The surface this nanobody covers is mostly helical, a patch of leucines, phenylalanines and glycines with charged side chains around it. It belongs to a CipC-like antibiotic response protein from the leotiomyceta fungi.

Here is the target: MFGWDDAQQSHQEVYGQGGYDNQAKFSHELIGGAAAFEGMKLFEDRQRSEGKPVSHQFAKELLAGFVGGEVDKLAETKGMDAWDAEQAKRKGKQQAENMYDQHYDGMDQYNPNQRDQPNFNY

And here is the starting nanobody: QVQLAESGGGLVQPGGSLRLSCSASGGFEGIFLIGWYRQAPGKQRELVASIFLLLPGPTNYADSVKGRFTISRDNVEKRVYLEMNNLKPEDTAVYYCNALKGALQYWGQGTQVTVSS

Co-folded model of the target and the binder:
């Protein structure tokens, strides 16, 4: 099961300076993990700006939308076909859900006023 | 780039109804969430309702409009609607359509809704 450390590593490999050489094969887990990290950041930025609680179900659907959009952007940049992009989306959404569950364990709903956002700095 | 167009605003008596419509240039391709926000004079813009555009996606409503407002999507006309029933003077505001496409957020120009005797 992939979590926060895996997503951070994938994000650094895909987006970081001196980044991954195009000679190597991108895996669905690599693309998915990078997208999960970035998608989580987008989700947190938006939801903490709004400042209101929402259900876990709504939060996860919104998070999945951001992750899917980020995979689409990466797929276009890396020349992935539609099937490869869809597989990366499935992996990224699952990883983002795992990351969400790890950070918000024990809460009845997403509530930005009761728990600090994850640390996105590395 | 996405250009959003709102319509359906106007002047209505308390207890009346209006239907707002939102469309996007080029349709809703890549847009995964549409929301309606409103801003009354001197107040901050607030979320009224939102709907996910893939599958029968969940909706979300501000507490002040639950039971009175309904957000929906028409897949044939490629529009998102806000049905506003039992309107009250406190619903008076400029209503904005908002769309999320990937990491980008788009706003319409707004449509005025005025609820007055």
């Amino acid at each position: 099961m992939f979590g926060w450390d895996d997503a951070q590593q994938s994000h650094q490999e895909v987006y970081g300076q001196g980044g991954y050489d195009n000679q190597a094969k991108f895996s669905h887990e690599l693309i998915g993990g990078a997208a999960a990290f970035e998608g989580m950041k987008l989700f947190e930025d938006r939801q903490r700006s709004e400042g209101k609680p929402v259900s876990h179900q709504f939060a996860k659907e919104l998070l999945a939308g951001f992750v899917g959009g980020e995979v689409d952007k990466l797929a276009e940049t890396k020349g992935m076909d539609a099937w490869d992009a869809e597989q990366a989306k499935r992996k990224g959404k699952q990883q983002a859900e795992n990351m969400y569950d790890q950070h918000y364990d024990g809460m009845d709903q997403y509530n930005p006023n009761q728990r600090d956002q994850p640390n996105f700095n590395y | 780039q996405v250009q959003l167009a709102e319509s359906g605003g106007g002047l209505v008596q308390p207890g009346g109804s209006l239907r707002l419509s939102c469309s996007a240039s080029g349709g809703f391709e890549g847009i995964f969430l549409i929301g309606w926000y409103r801003q009354a004079p001197g107040k901050q813009r607030e979320l009224v309702a939102s709907i996910f555009l893939l599958l029968p996606g969940p909706t979300n409503y501000a507490d002040s409009v639950k039971g009175r407002f309904t957000i929906s999507r028409d897949n044939v006309e490629k529009r998102v609607y806000l049905e506003m029933n039992n309107l009250k003077p406190e619903d008076t505001a400029v209503y904005y359509c908002n769309a999320l496409k990937g990491a980008l957020q788009y706003w319409g120009q707004g449509t005025q809704v005025t609820v007055s005797s």

We number each chain sequentially, without an antibody numbering scheme. All the structures are models, and every effect on binding is a computational judgment of the predicted interface, not a measurement.

At the start, the binder's F32 in CDR1 lies on the target's L62, G65 and F66, and its F52 in CDR2 lies on the target's F58, E61 and L62. From CDR3, L100 rests against the target's R46 and F66, while framework Y37 hydrogen-bonds to the target's R46 and E50. Substitutions are always in the binder, and each candidate is compared with its parent, the best design so far.

We begin with S50L, which scores below the parent. The CDR2 serine only grazes the target's F58. Leucine might seem a natural partner for that ring, but the candidate has no reliable binding pose, perhaps because there is little room for a larger side chain.

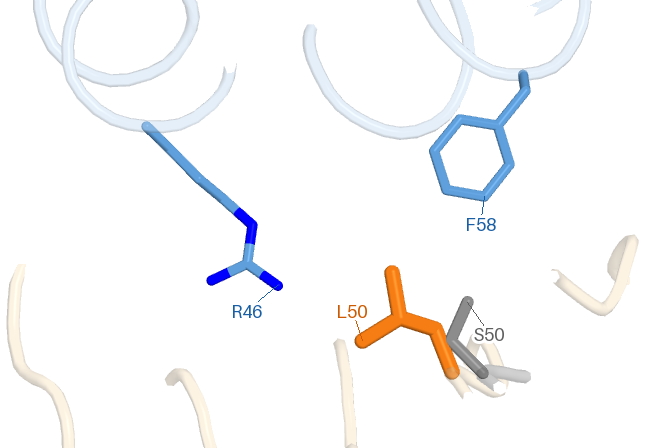
S50L is shown near the target's R46 and F58, with the old side chain gray, the new one orange and target residues blue. In every panel, a dashed line is a polar contact in that particular model; a bond that most other predictions lack is treated as absent in the text.

For F32Q+F52E, the predicted effect is negative. Both phenylalanines cover the target's nonpolar patch, and without them the model cannot place the binder with confidence. Polar replacements probably suit that surface poorly, and the new glutamate may also repel the target's E61.

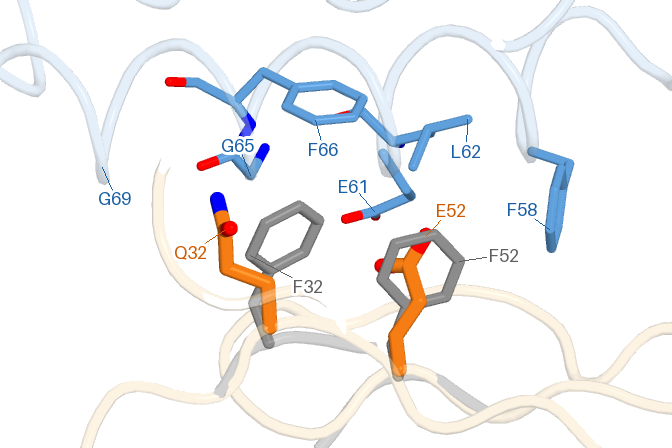
F32Q+F52E is laid onto the parent's pose, beside the target's F58, E61, L62, G65, F66 and G69.

S50H+F52R comes out behind in the prediction, with an uncertain pose. Arginine could in principle pair with the target's E61, but it puts a charge where a ring covered F58 and L62. Histidine also adds bulk at position 50, so either change could be responsible.

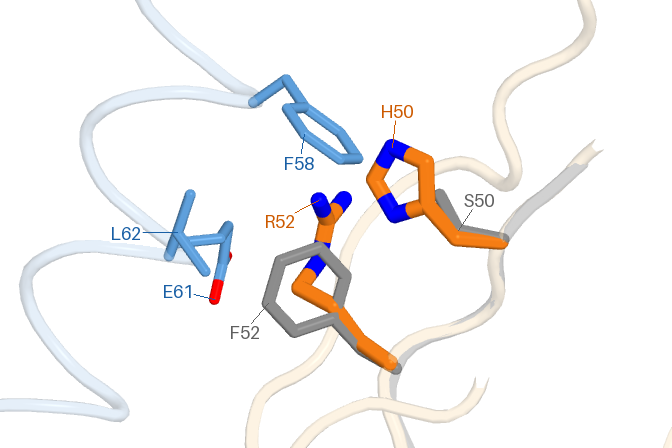
S50H+F52R is overlaid on the parent's pose, with the target's F58, E61 and L62.

Next, F32Y is expected to be a weaker binder. Just one added hydroxyl leaves the candidate without a dependable pose. The phenylalanine sits on the target's L62, G65 and F66, which may offer a buried hydroxyl neither space nor a partner.

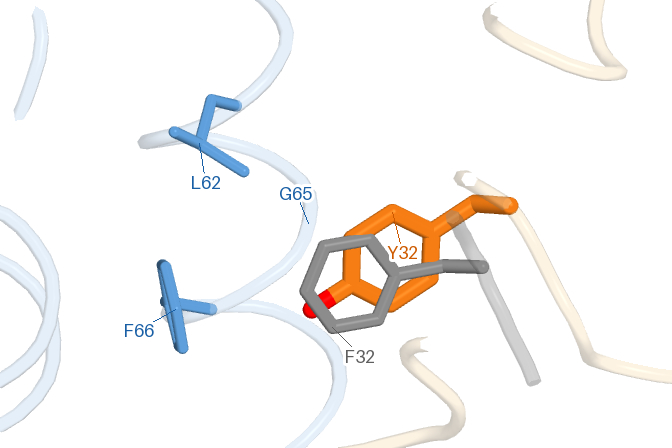
F32Y appears with the target's L62, G65 and F66.

F52L+Q105E scores far above the parent. Leucine keeps the ring's contacts with the target's F58, E61 and L62. In CDR3, the glutamine had no steady contact, whereas glutamate forms a salt bridge with the target's R46, and the binder's N98 gains a hydrogen bond to the same arginine. That network is a plausible explanation, though leucine may also fit better. Both substitutions enter the new parent.

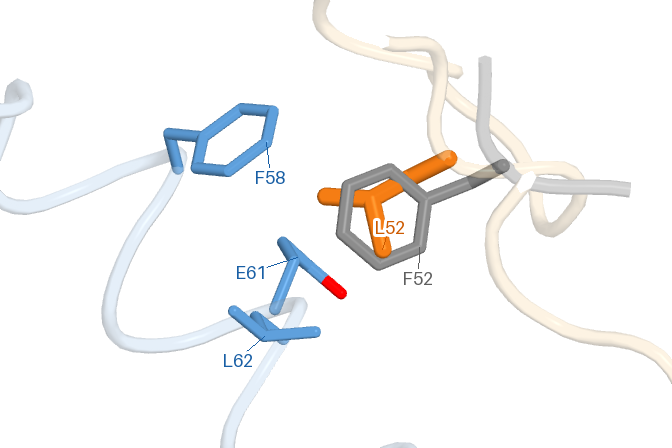
F52L is drawn against the target's F58, E61 and L62.

With L33P+T59S, the predicted effect is strongly negative. In the parent, the CDR1 leucine presses on the target's L62 and the CDR2 threonine just brushes F58; the candidate finds no convincing pose. Proline may distort CDR1, but we cannot separate that from the change at 59.

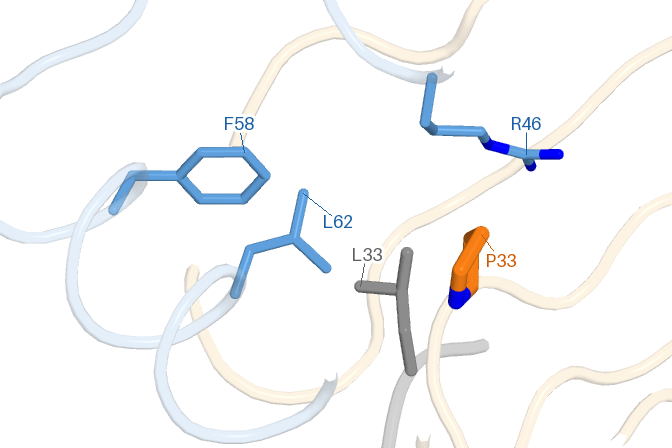
L33P is shown with the target's R46, F58 and L62.

L33I+G102A comes out behind in the prediction. Isoleucine still meets the target's L62. In CDR3, glycine lightly touched the target's F66 and G69, and alanine brushes only G69. The binder's L47 picks up contact with the target's E50, but N98 loses its hydrogen bond to R46, suggesting a small, unfavorable shift in the loops.

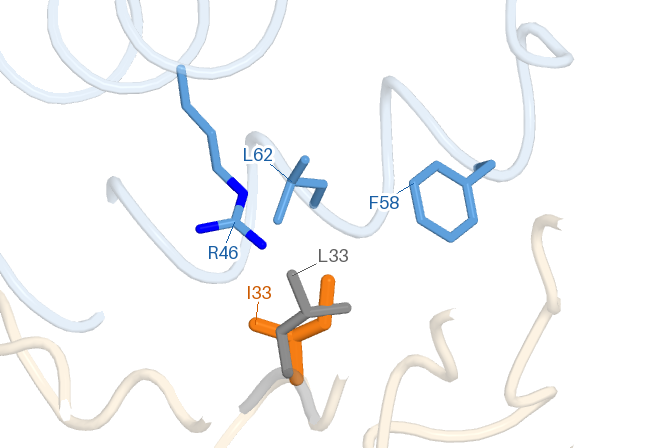
L33I appears beside the target's R46, F58 and L62.

L52F+E105D is predicted to destabilize the complex. The restored phenylalanine touches the same target residues as leucine, and aspartate keeps the salt bridge to the target's R46, so the contacts do not explain the drop. The bulkier ring or the shorter acid may fit less well.

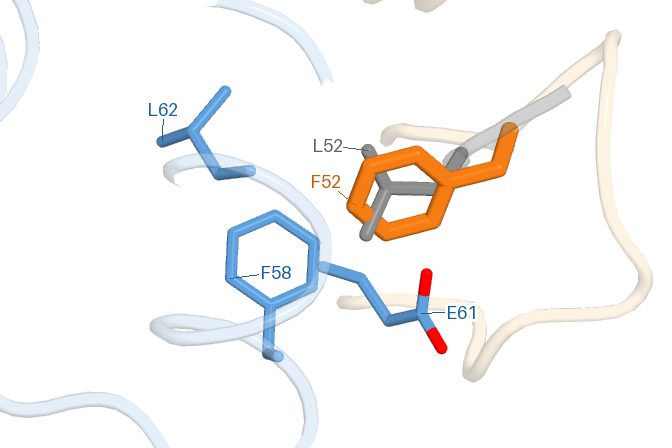
L52F is drawn with the target's F58, E61 and L62.

F32P scores far below the parent. The ring that spanned the target's L62, G65 and F66 is gone, and no trustworthy pose remains. Proline covers much less surface and constrains the backbone, both likely costs here.

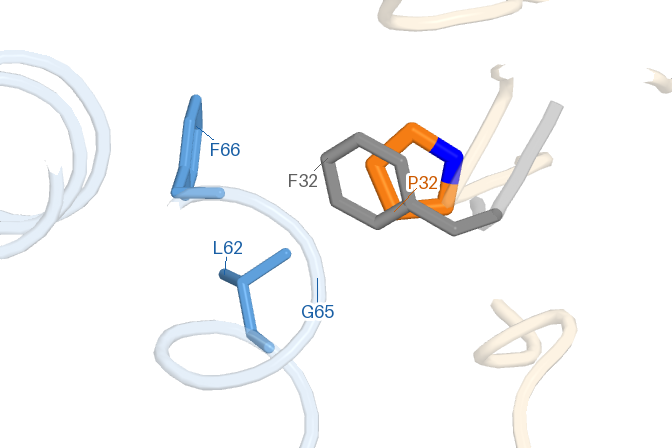
F32P is shown at the target's L62, G65 and F66.

At the same position, F32V is expected to be a much weaker binder. Valine holds on to the target's G65 but loses L62 and F66, and the bond from the binder's N98 to R46 disappears. Being nonpolar is apparently not enough. A glycine leaves an open spot on a helix, and a broad ring can lie across it and reach the neighbors.

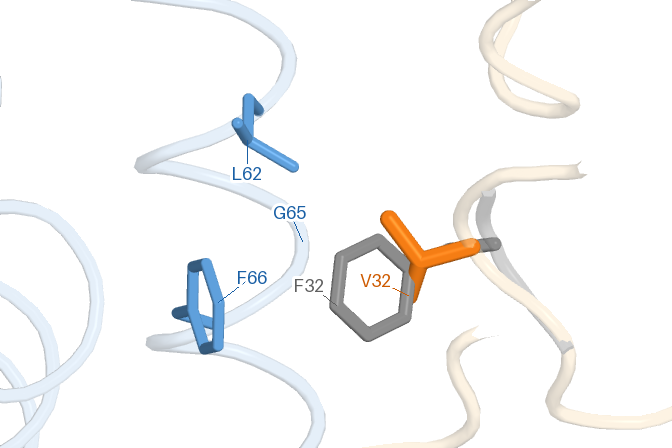
F32V is shown facing the target's L62, G65 and F66.

For S50L+L52G, the predicted effect is strongly negative, and the pose is unresolved. Glycine removes the side chain that covered the target's F58, E61 and L62. The added leucine at 50, already unfavorable on its own, evidently does not make up for it.

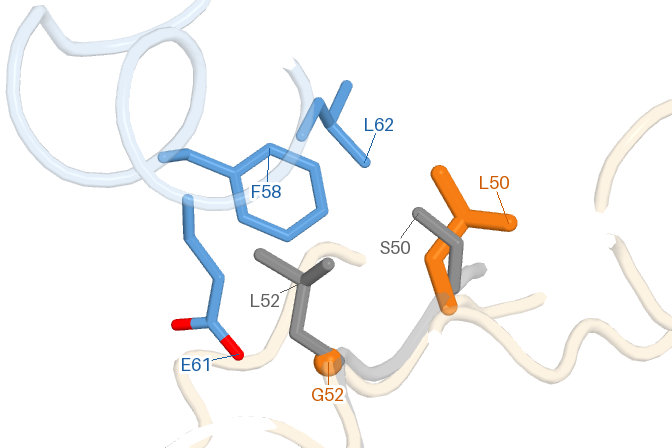
S50L+L52G appears with the target's F58, E61 and L62.

L33Y comes out ahead in the prediction. Where leucine rested on the target's L62, tyrosine reaches R46 and F58. An aromatic ring can nestle against both an arginine and another ring, which probably explains the gain. Because this substitution comes alone, we can credit it, and it joins the parent.

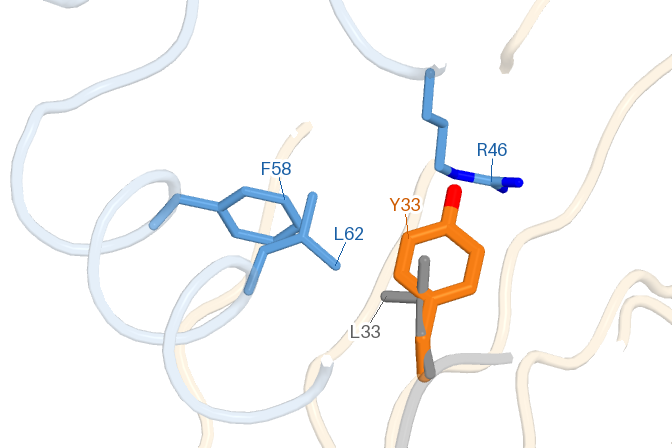
L33Y is drawn among the target's R46, F58 and L62.

L54T+A103T is predicted to stabilize the complex. In CDR2, the leucine had no consistent partner, while threonine hydrogen-bonds to the target's E61. In CDR3, alanine hardly reached the target's L42, while threonine fits against L42, G69, E70 and K73. With both a methyl and a hydroxyl, threonine seems suited to these partly polar edges. Either change may drive the gain, and both are carried forward.

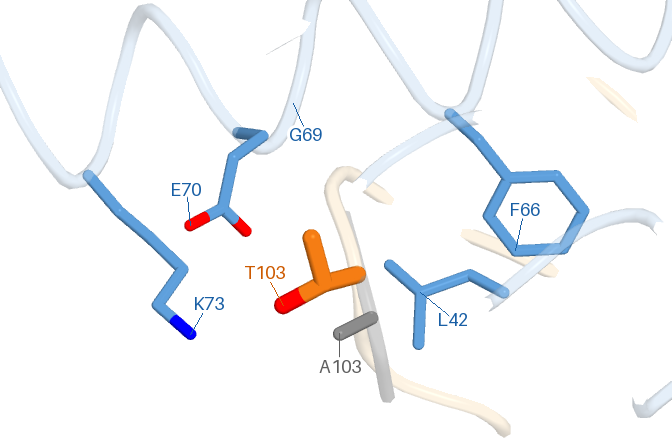
A103T is shown with the target's L42, F66, G69, E70 and K73.

S50T+G102P scores well below the parent, a large drop. Threonine makes firmer contact with the target's F58, and proline settles on G69, giving up glycine's light touch on G65 and F66. Meanwhile the binder's Y33, P58 and T103 lose the target's F58, Q57 and L42, respectively. Extra bulk or a stiffer CDR3 may be displacing useful contacts nearby.

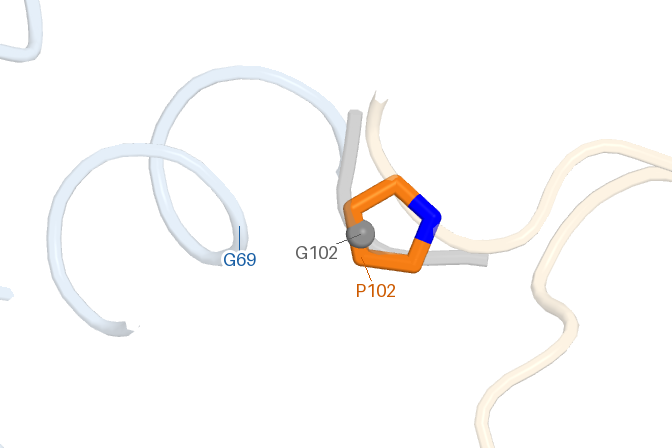
G102P is drawn next to the target's G69.

E105W is expected to be a far weaker binder. The salt bridge to the target's R46 gives way to a glancing contact. Tryptophan can stack on arginine, but here it hardly engages, which suggests that the negative charge matters at this position.

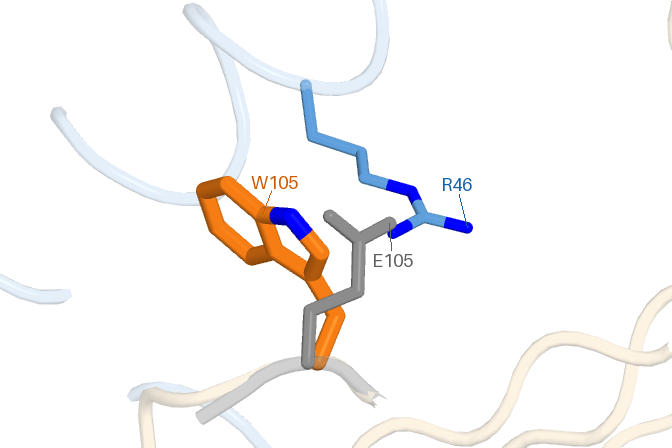
E105W appears with the target's R46.

Y33T+T54Q comes out far behind in the prediction. In this parent, tyrosine hydrogen-bonds to the target's R46 and lies against R46, F58 and L62; threonine only skims L62. Glutamine loses the hydrogen bond to the target's E61, and the binder's T103 slips off G69 and K73. The short residue probably leaves a gap, and the longer one may miss its partner.

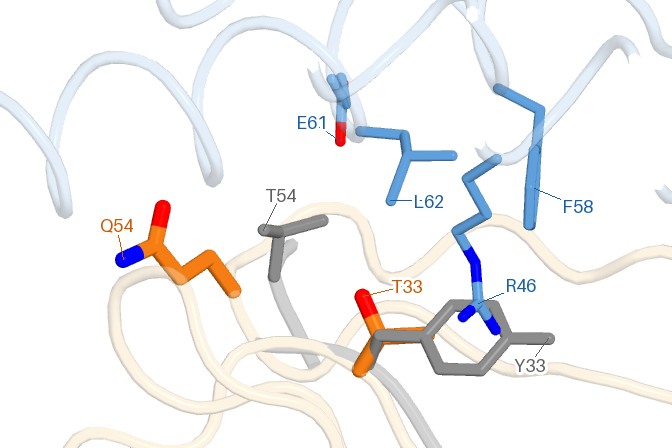
Y33T+T54Q is shown with the target's R46, F58, E61 and L62.

The best design overall is therefore L33Y+F52L+L54T+A103T+Q105E. It scores far above the starting nanobody, and its interface is predicted with confidence.

Its sequence is: QVQLAESGGGLVQPGGSLRLSCSASGGFEGIFYIGWYRQAPGKQRELVASILLTLPGPTNYADSVKGRFTISRDNVEKRVYLEMNNLKPEDTAVYYCNALKGTLEYWGQGTQVTVSS

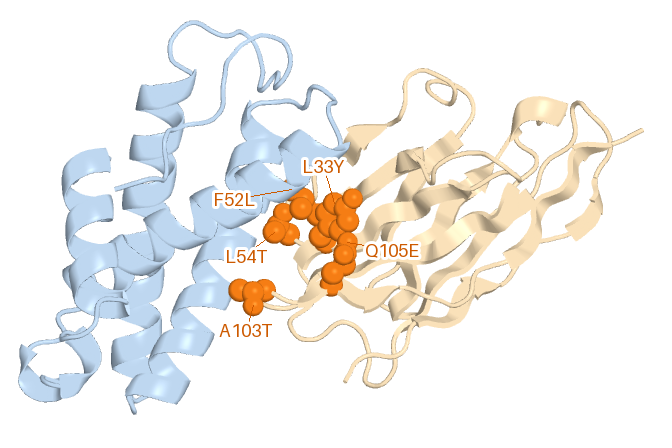
The whole final complex has the target in pale blue and the binder in pale orange, with side chains that differ from the start as orange spheres.

So what does this target want? At its nonpolar center, the predictions favor phenylalanine at binder position 32 over the target's L62, G65 and F66, tyrosine at 33 reaching R46 and F58, and a nonpolar side chain such as leucine at 52. Around the target's R46, they favor glutamate at 105, with the binder's Y33, Y37 and N98 offering hydrogen bonds and L100 lying alongside. At the edges, they favor the pair of threonines at 54 and 103, one bonding to the target's E61 and the other tucked between L42 and K73.

The predictions argue against shrinking or adding polarity to position 32, putting a charge or glycine at 52, and trading the acid at 105 for bulk. Candidates that enlarge S50 or G102, or bring proline into CDR1, also fall behind, although most carry a second substitution. The favored binder covers the nonpolar patch, surrounds the arginine with partners, and stays small at 50 and 102.